A tyrosine on one of the target's helices was the landmark of this site, with leucines and an isoleucine beside it, a methionine and a valine on nearby strands, and acidic residues around the rim. The target was a DUF4268 domain-containing protein from Anaerobacillus, possibly just one domain of it, and the binder was a 63-residue helical miniprotein. All structures and binding outcomes here were computed predictions, not measurements.

Target sequence: MFDPTIYENLKVVIEGEIYDRDLCGKIAIIDRQDCVNLATMSRYYSIAFQSLDSSPLYYATLRLEADSSDLYGEILEKEDEHGCNLILFIKGPLKDITNNPAIIQQKLEQLWEDRPTIEQQISFDWSKDDNKKYYLTTRMNFDRKINEDQISDFPQIIDLLLRSLHIVEDVNGE

Starting binder: MSQEEKDRRLLAALRAAARFGEEGERRILELGDPERQGRAFARLHRYLAFMLRVAIRAYEEAS

This is the structural model for those sequences.
Amino acid sequence: MFDPTIYENLKVVIEGEIYDRDLCGKIAIIDRQDCVNLATMSRYYSIAFQSLDSSPLYYATLRLEADSSDLYGEILEKEDEHGCNLILFIKGPLKDITNNPAIIQQKLEQLWEDRPTIEQQISFDWSKDDNKKYYLTTRMNFDRKINEDQISDFPQIIDLLLRSLHIVEDVNGE
Amino acid sequence: MSQEEKDRRLLAALRAAARFGEEGERRILELGDPERQGRAFARLHRYLAFMLRVAIRAYEEAS
Repeated sequence: MFDPTIYENLKVVIEGEIYDRDLCGKIAIIDRQDCVNLATMSRYYSIAFQSLDSSPLYYATLRLEADSSDLYGEILEKEDEHGCNLILFIKGPLKDITNNPAIIQQKLEQLWEDRPTIEQQISFDWSKDDNKKYYLTTRMNFDRKINEDQISDFPQIIDLLLRSLHIVEDVNGE
Repeated sequence: MSQEEKDRRLLAALRAAARFGEEGERRILELGDPERQGRAFARLHRYLAFMLRVAIRAYEEAS
């Protein structure tokens, strides 16, 4: 049997919490990835979902990463801090590129009590037409390693991520 | 995908797994505690097997 790892244990809990919300009709899961990068000996898991109470153009992603130093720390049973990086994303269209990012930033910083670093990336697809449609990716990074000690935090993190998704949609949707 | 590119990707994965195993062994031998070493080698072997299964699956699916 494959030995449990911090990554595997966190993945199972995150999946269960998100599946529970899918089963009760709050969200719809739209993508899952579980990838190994053999060149760097690293691994990531991501799960993306939409709110069933809002536009399907907006979706959230939870990403869990382990690098090679985390894997070695676990293999050796090191007592130092090792674990996973947790990164959250919110993606969707952006209507007012001048004003909405600042409003979104302030509202999300307040919701999360400044715990994660919040970065926003604006993009658009080039076309011959002058009609540019902008897309916003909001990235939240907690800038610390997490392990099984944070398992009890995931229900709140997922609920706050869902609230964050609605905030971004509301600011852009008016 | 060409057979040449499939072979290159598989060889790169095997080299990466070999490096991971060699570095892992080096670190395990520094522990100095046979019981910890035994558990660590078991984990290293399981990770290597997992990585090899991933590489084999990717090779087989690239036809």

At the outset, the binder's first helix lay against that tyrosine, Y72, and against target L38, M41, I75 and L76. Its second helix ran from target E77, past I75, to F2 and the strand residues V36, M41 and R43. Both chains had an arginine at position 43. Each step made one or two replacements in the running best binder and was compared with it.

The first step combined F20M and R43W. Binder F20, on the first helix, had rested against target M41, Y72 and I75, with a backbone hydrogen bond to Y72. Binder R43, on the second, had lain across target I75 and formed a salt bridge with E77. With both replacements present, the binder's hold was predicted to loosen greatly. The variant could not be placed reliably, so there were no new contacts to read. Losing either the aromatic packing or the charge pair could have been responsible, and the starting design was retained.

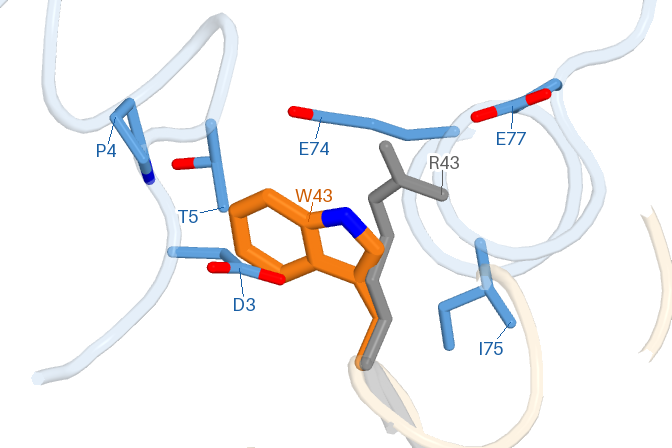
R43W overlaid on the earlier pose near target E74, I75 and E77, with the old side chain gray, the new one orange and target residues blue. Each close-up shows one of several predicted models, with close polar atoms joined by dashes; the text counts only contacts that most of the models share.

Next came A16S and M51F. Binder A16, on the first helix, had only grazed target L38 and M41, while M51, on the second, had leaned on M41. The modeled complex suggested tighter binding, and both replacements were carried forward. S16 hydrogen-bonded to the backbone of target L38, and F51 spread across V36, L38, M41 and L71, although binder R36 lost its hydrogen bond to the E77 backbone. The ring probably filled this hydrophobic patch better than methionine had, but this step alone could not divide the credit.

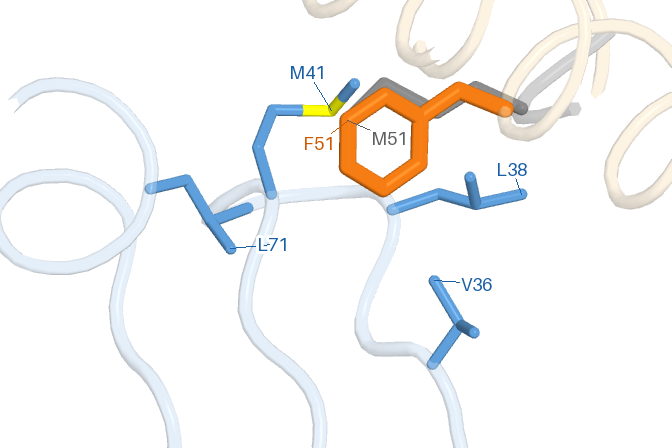
M51F among target V36, L38, M41 and L71.

The third step made L10F and R27L in the first helix. L10 had had no lasting contact with the target, and R27 had lain against target Y72 and L76. The model expected binding to rise, and this became the running best. F10 likewise found no steady partner, while L27 kept the arginine's neighbors. Leucine may have suited that nonpolar surface by covering it without bringing a charge along, though an indirect effect of F10 could not be excluded.

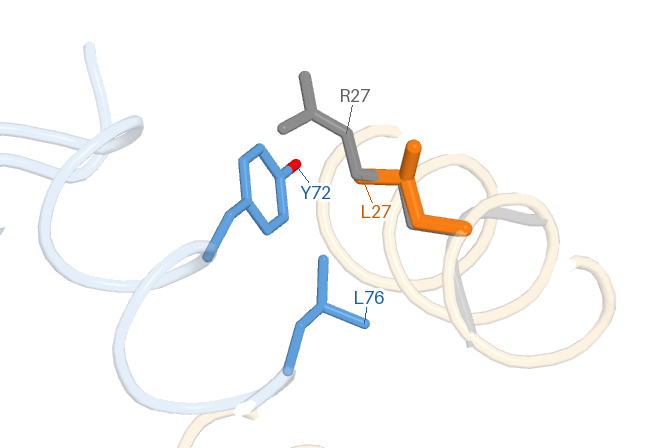
R27L beside target Y72 and L76.

G24I and Y47M followed. G24, on the first helix, had just brushed target Y72; Y47, on the second, had touched target T5, L71 and I75 and hydrogen-bonded to E74. Predicted affinity went down, and neither was kept. I24 reached Y72 and I75, but M47 retained only L71. Binder F20 also lost its hydrogen bond to Y72, and L27 and L31 came away from Y72 and L76, respectively. Bulk in place of glycine may have wedged the first helix outward, and the tyrosine's lost contacts offered an equally reasonable explanation.

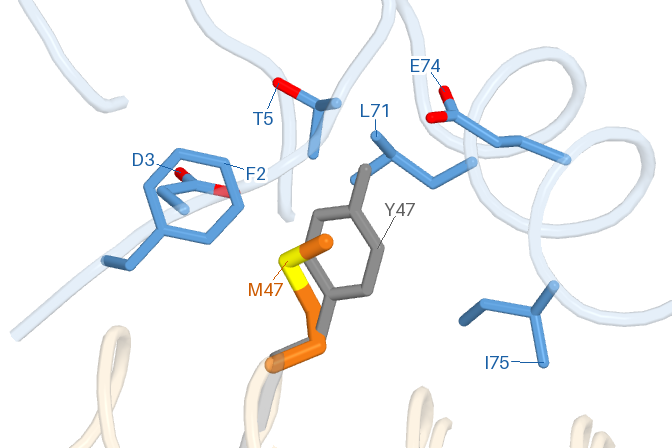
Y47M with target T5, L71, E74 and I75.

The fifth step was S16T alone, adding a methyl group to the serine that had bonded to the backbone of target L38. The modeled interface was plausibly less stable, so serine stayed. T16 bonded instead to the backbone of target A39 and touched A39 and M41, while binder A13 and V54 lost L38 and F51 lost L71. The branched side chain seemed to have gained local contacts at the expense of packing elsewhere.

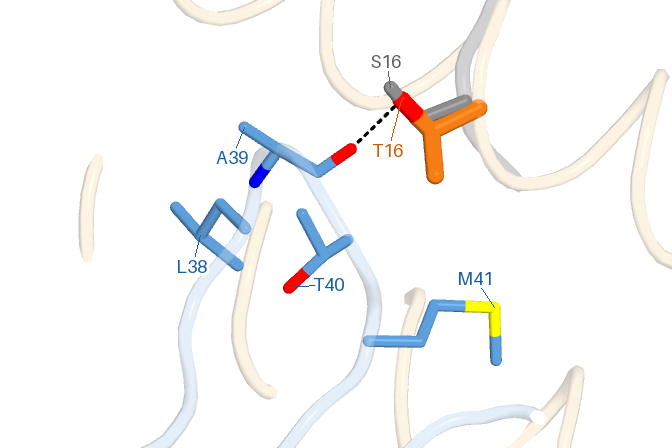
S16T alongside target L38, A39, T40 and M41.

F51M then put methionine back where the ring had been touching target V36, M41 and L71. For predicted binding, this was harmful, and F51 remained. M51 reached only L38 and M41; binder F20 also lost target L71, and Y47 lost its hydrogen bond to E74. This replacement isolated a contribution from the phenylalanine, which probably both filled the space between the target's strands and helix and helped seat the neighboring aromatics.

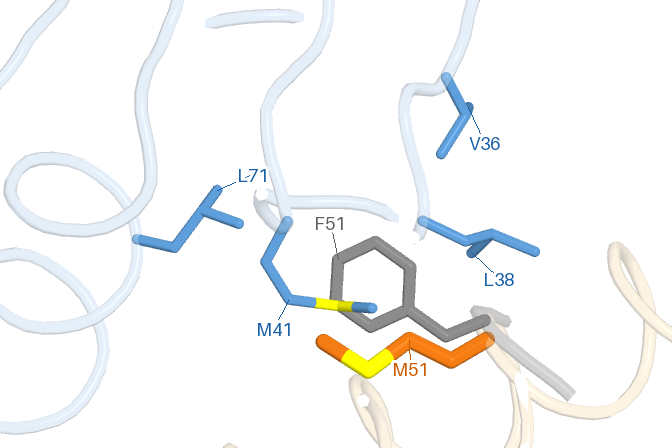
F51M against target V36, L38, M41 and L71.

The seventh step, R39V, replaced a second-helix arginine that had formed a salt bridge with target E77. With valine there, the binder's grip was predicted to slacken, and the arginine was kept. V39 made no persistent contact with the target. Short and uncharged, it presumably could neither reach nor complement the glutamate, and binder R43, which also paired with E77, apparently did not make R39 redundant.

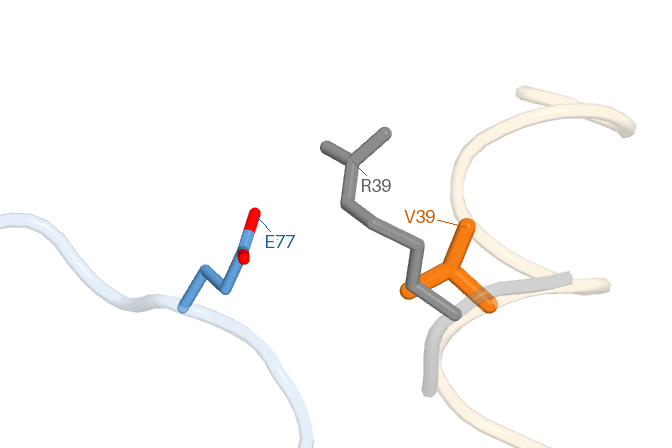
R39V near target E77.

I28V and V54W came next, one on each helix. I28 had sat against target L76, and V54 against target V36 and L38. The modeled complex suggested much weaker binding than the running best, and the pair was dropped. Yet both new residues kept the old partners, and binder R39 even gained packing against E77, so the contacts did not explain the fall. Tryptophan might have been too bulky, or valine too short to cover L76 well.

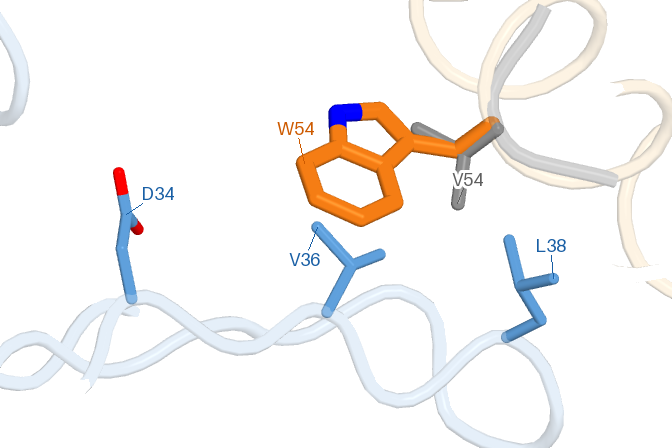
V54W with target D34, V36 and L38.

The ninth step paired R39N with F50T on the second helix. R39 had been bridging to target E77, while F50 had lain over V36 and the target's own R43. The model expected binding to fall sharply, and the running best stood. No trustworthy pose emerged. Removing R39 had already been unfavorable, and exchanging a broad ring for a small polar side chain probably added to the cost, though F50T was not tested alone.

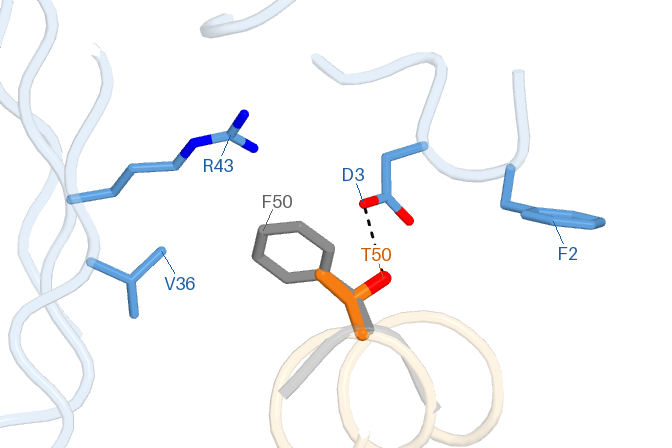
F50T near target F2, D3, V36 and R43.

S16A and F51M together restored two starting residues. S16 had been bonded to the backbone of target L38, and F51 had contacted target V36, M41 and L71. The affinity prediction came back lower, and neither reversion was adopted. A16 merely skimmed L38 and M41, and M51 settled on those same residues. Because F51M had been unfavorable by itself, the separate worth of the serine's hydrogen bond remained uncertain.

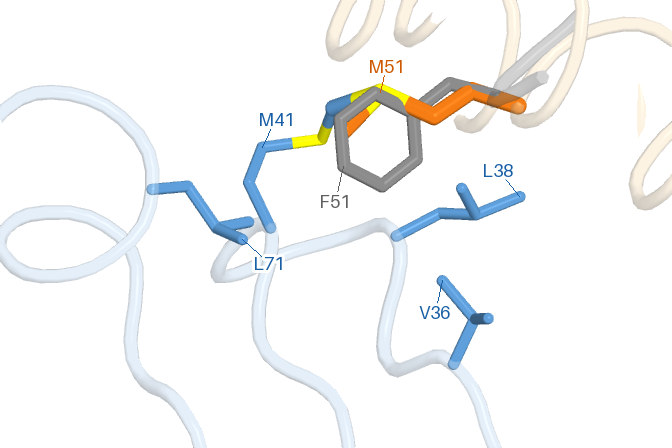
F51M amid target V36, L38, M41 and L71.

The eleventh step made L44F and F50V on the second helix, where L44 had touched target I75 and F50 had covered target V36 and R43. The resulting interface was plausibly far less stable in the model, and both were discarded. Again the binder had no dependable placement. A ring at 44 might have crowded I75, and valine at 50 might have left the strand surface uncovered. Both variants lacking F50 had fared very poorly, but each carried another replacement.

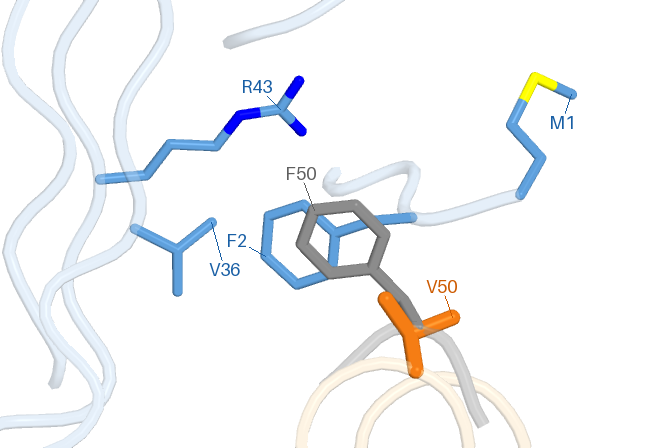
F50V beside target M1, F2, V36 and R43.

Y47R and F51Y then changed residues one helical turn apart. Y47 had contacted target T5, L71 and I75 and bonded to E74, and F51 had rested on target V36, M41 and L71. For modeled binding the pair was detrimental, and it was set aside. R47 kept T5 and formed a salt bridge with target E8, but came close to the like charge of target R43, from which binder F50 separated. Y51 touched V36, L38 and M41 and hydrogen-bonded to the M41 backbone. The new polar interactions apparently did not repay the repulsion and the lost packing on the target's helix.

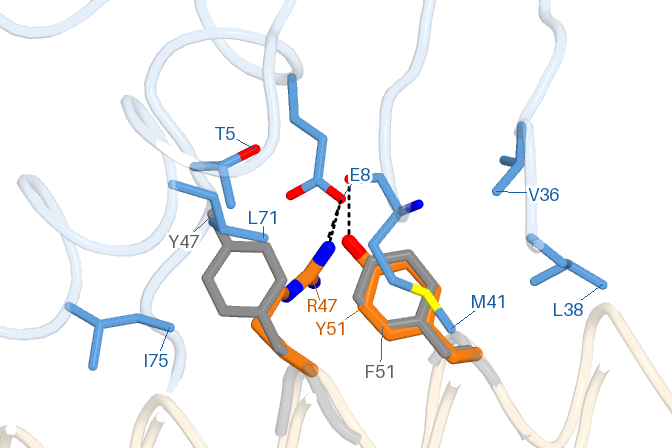
Y47R and F51Y with target T5, E8, V36, L38, M41, L71 and I75.

The thirteenth step combined S16W, at the serine bonded to the target's L38 backbone, with Y47S, at the tyrosine spanning target T5, L71, E74 and I75. With these in place, the binder's hold was expected to weaken, and neither was carried forward. The pose shifted. W16 reached V36, L38, M41 and L71, whereas S47 scarcely met T5. Binder R15 and R19 picked up contacts around L38, but A13 lost L38, F50 lost V36 and F20 lost its hydrogen bond to Y72. The indole may have forced the shift by entering the patch that F51 already occupied, though removing the tyrosine could also have contributed.

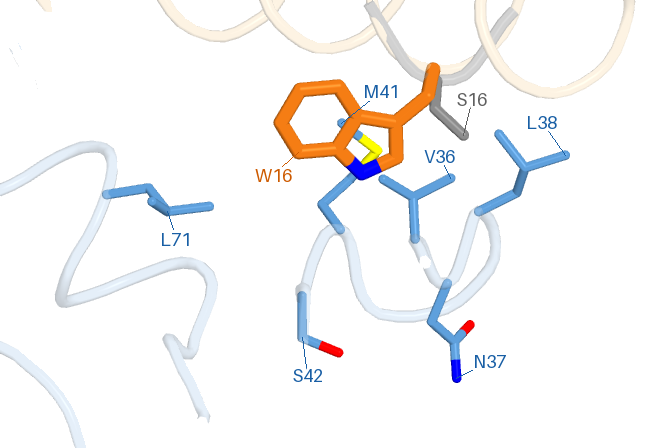
S16W near target V36, L38, M41 and L71, with the old binder superimposed on the new pose.

A17I followed on its own, at a first-helix alanine that had made only glancing contact with target M41. The modeled complex suggested much tighter binding, and this became the running best. I17 packed against target L38. The larger aliphatic side chain probably filled space that alanine had left open, burying more of that loop leucine without costing contacts elsewhere.

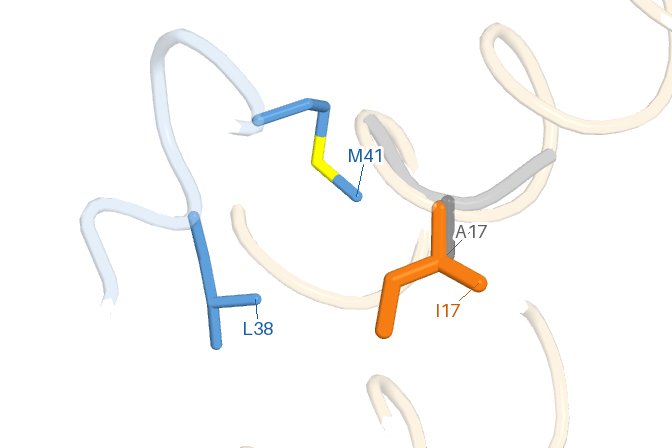
A17I next to target L38 and M41.

The fifteenth step made L27M and F51I. L27 had lain on target Y72 and L76, and F51 now spanned target V36, L38, M41 and L71. The model expected binding to drop steeply, so neither was retained. M27 kept the leucine's partners, but I51 held only M41. Binder F20 lost L71, R46 lost a salt bridge with target D3, and Y47 lost its bond to E74. The resemblance to F51M pointed toward position 51, where isoleucine lacked the ring's reach, without clearing L27M.

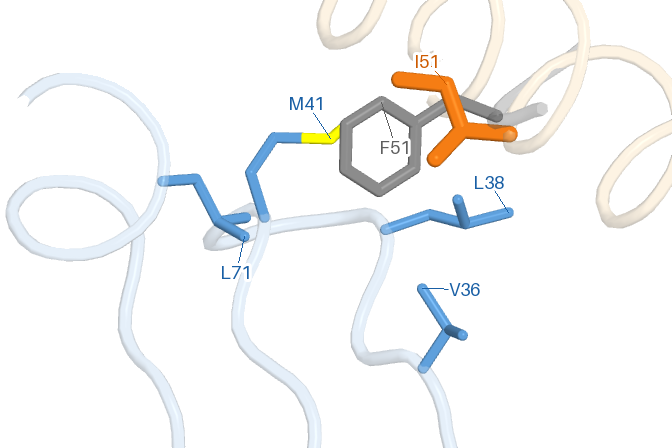
F51I among target V36, L38, M41 and L71.

F51Y was then made alone, adding a hydroxyl to the ring that sat among target V36, L38, M41 and L71. Computed affinity went down, and phenylalanine stayed. Y51 touched the same residues, so the contacts gave no direct explanation. A likely cost was stripping water from a hydroxyl in such nonpolar surroundings.

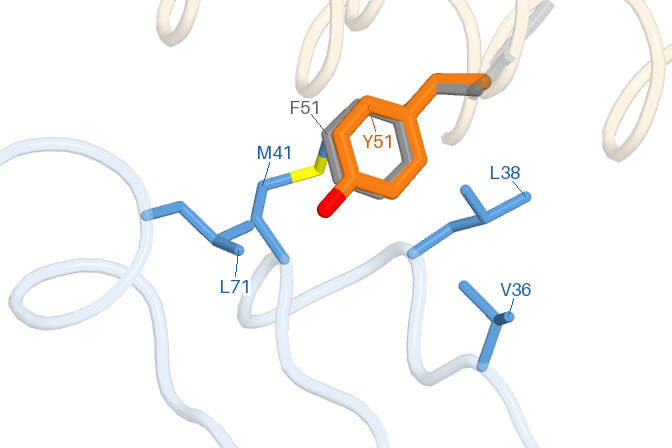
F51Y against target V36, L38, M41 and L71.

In the seventeenth step, R43F replaced the binder arginine that had lain along target I75 and E77 and paired with the glutamate's charge. The predicted interface was plausibly less stable, and the replacement was not kept. F43 touched target T5, E74 and I75, and binder I17 gained M41, but the salt bridge disappeared, as did binder R36's hydrogen bond to the E77 backbone. Aromatic packing seemed a poor exchange for these polar interactions, consistent with the earlier variant carrying R43W.

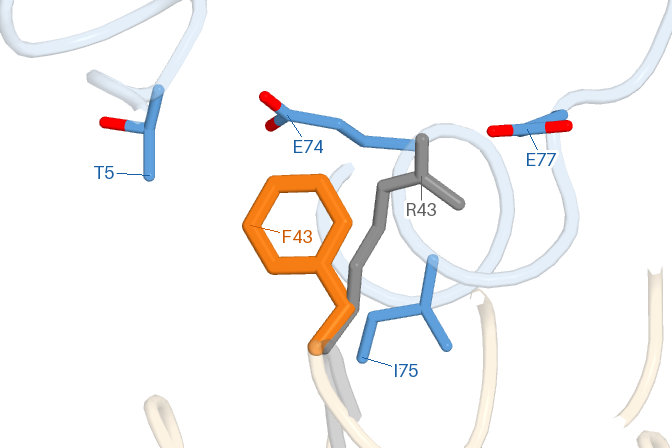
R43F with target T5, E74, I75 and E77.

The best design overall came from the fourteenth step and carried L10F, A16S, A17I, R27L and M51F. It was predicted to bind far better than the start, with a confidently modeled interface.

Final binder: MSQEEKDRRFLAALRSIARFGEEGERLILELGDPERQGRAFARLHRYLAFFLRVAIRAYEEAS

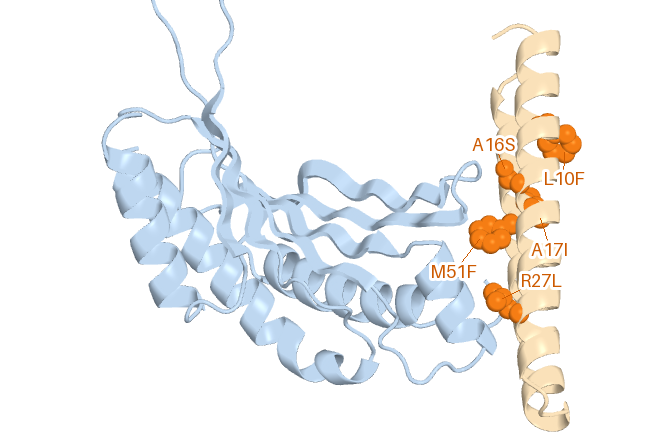
The whole final complex, with the target pale blue, the binder pale orange and side chains that differ from the start as orange spheres.

Against this target, the predictions favored a closely fitted hydrophobic center with positive charge at the acidic rim. The clearest preferences were phenylalanine at binder position 51, across target V36, L38, M41 and L71; isoleucine at 17, against L38; and arginines at 39 and 43, paired with E77. Serine at 16 suited the L38 backbone better than threonine. On the less certain evidence of paired replacements, they also favored aromatics at binder positions 20, 47 and 50, with the Y47 hydroxyl reaching target E74, and leucine at 27 over target Y72 and L76. They argued against removing either arginine facing E77 and against a flexible, branched or hydroxyl-bearing side chain at 51. More tentatively, they disfavored extra bulk at binder positions 16, 24, 44 and 54, and a positive charge at 47, close to the target's R43.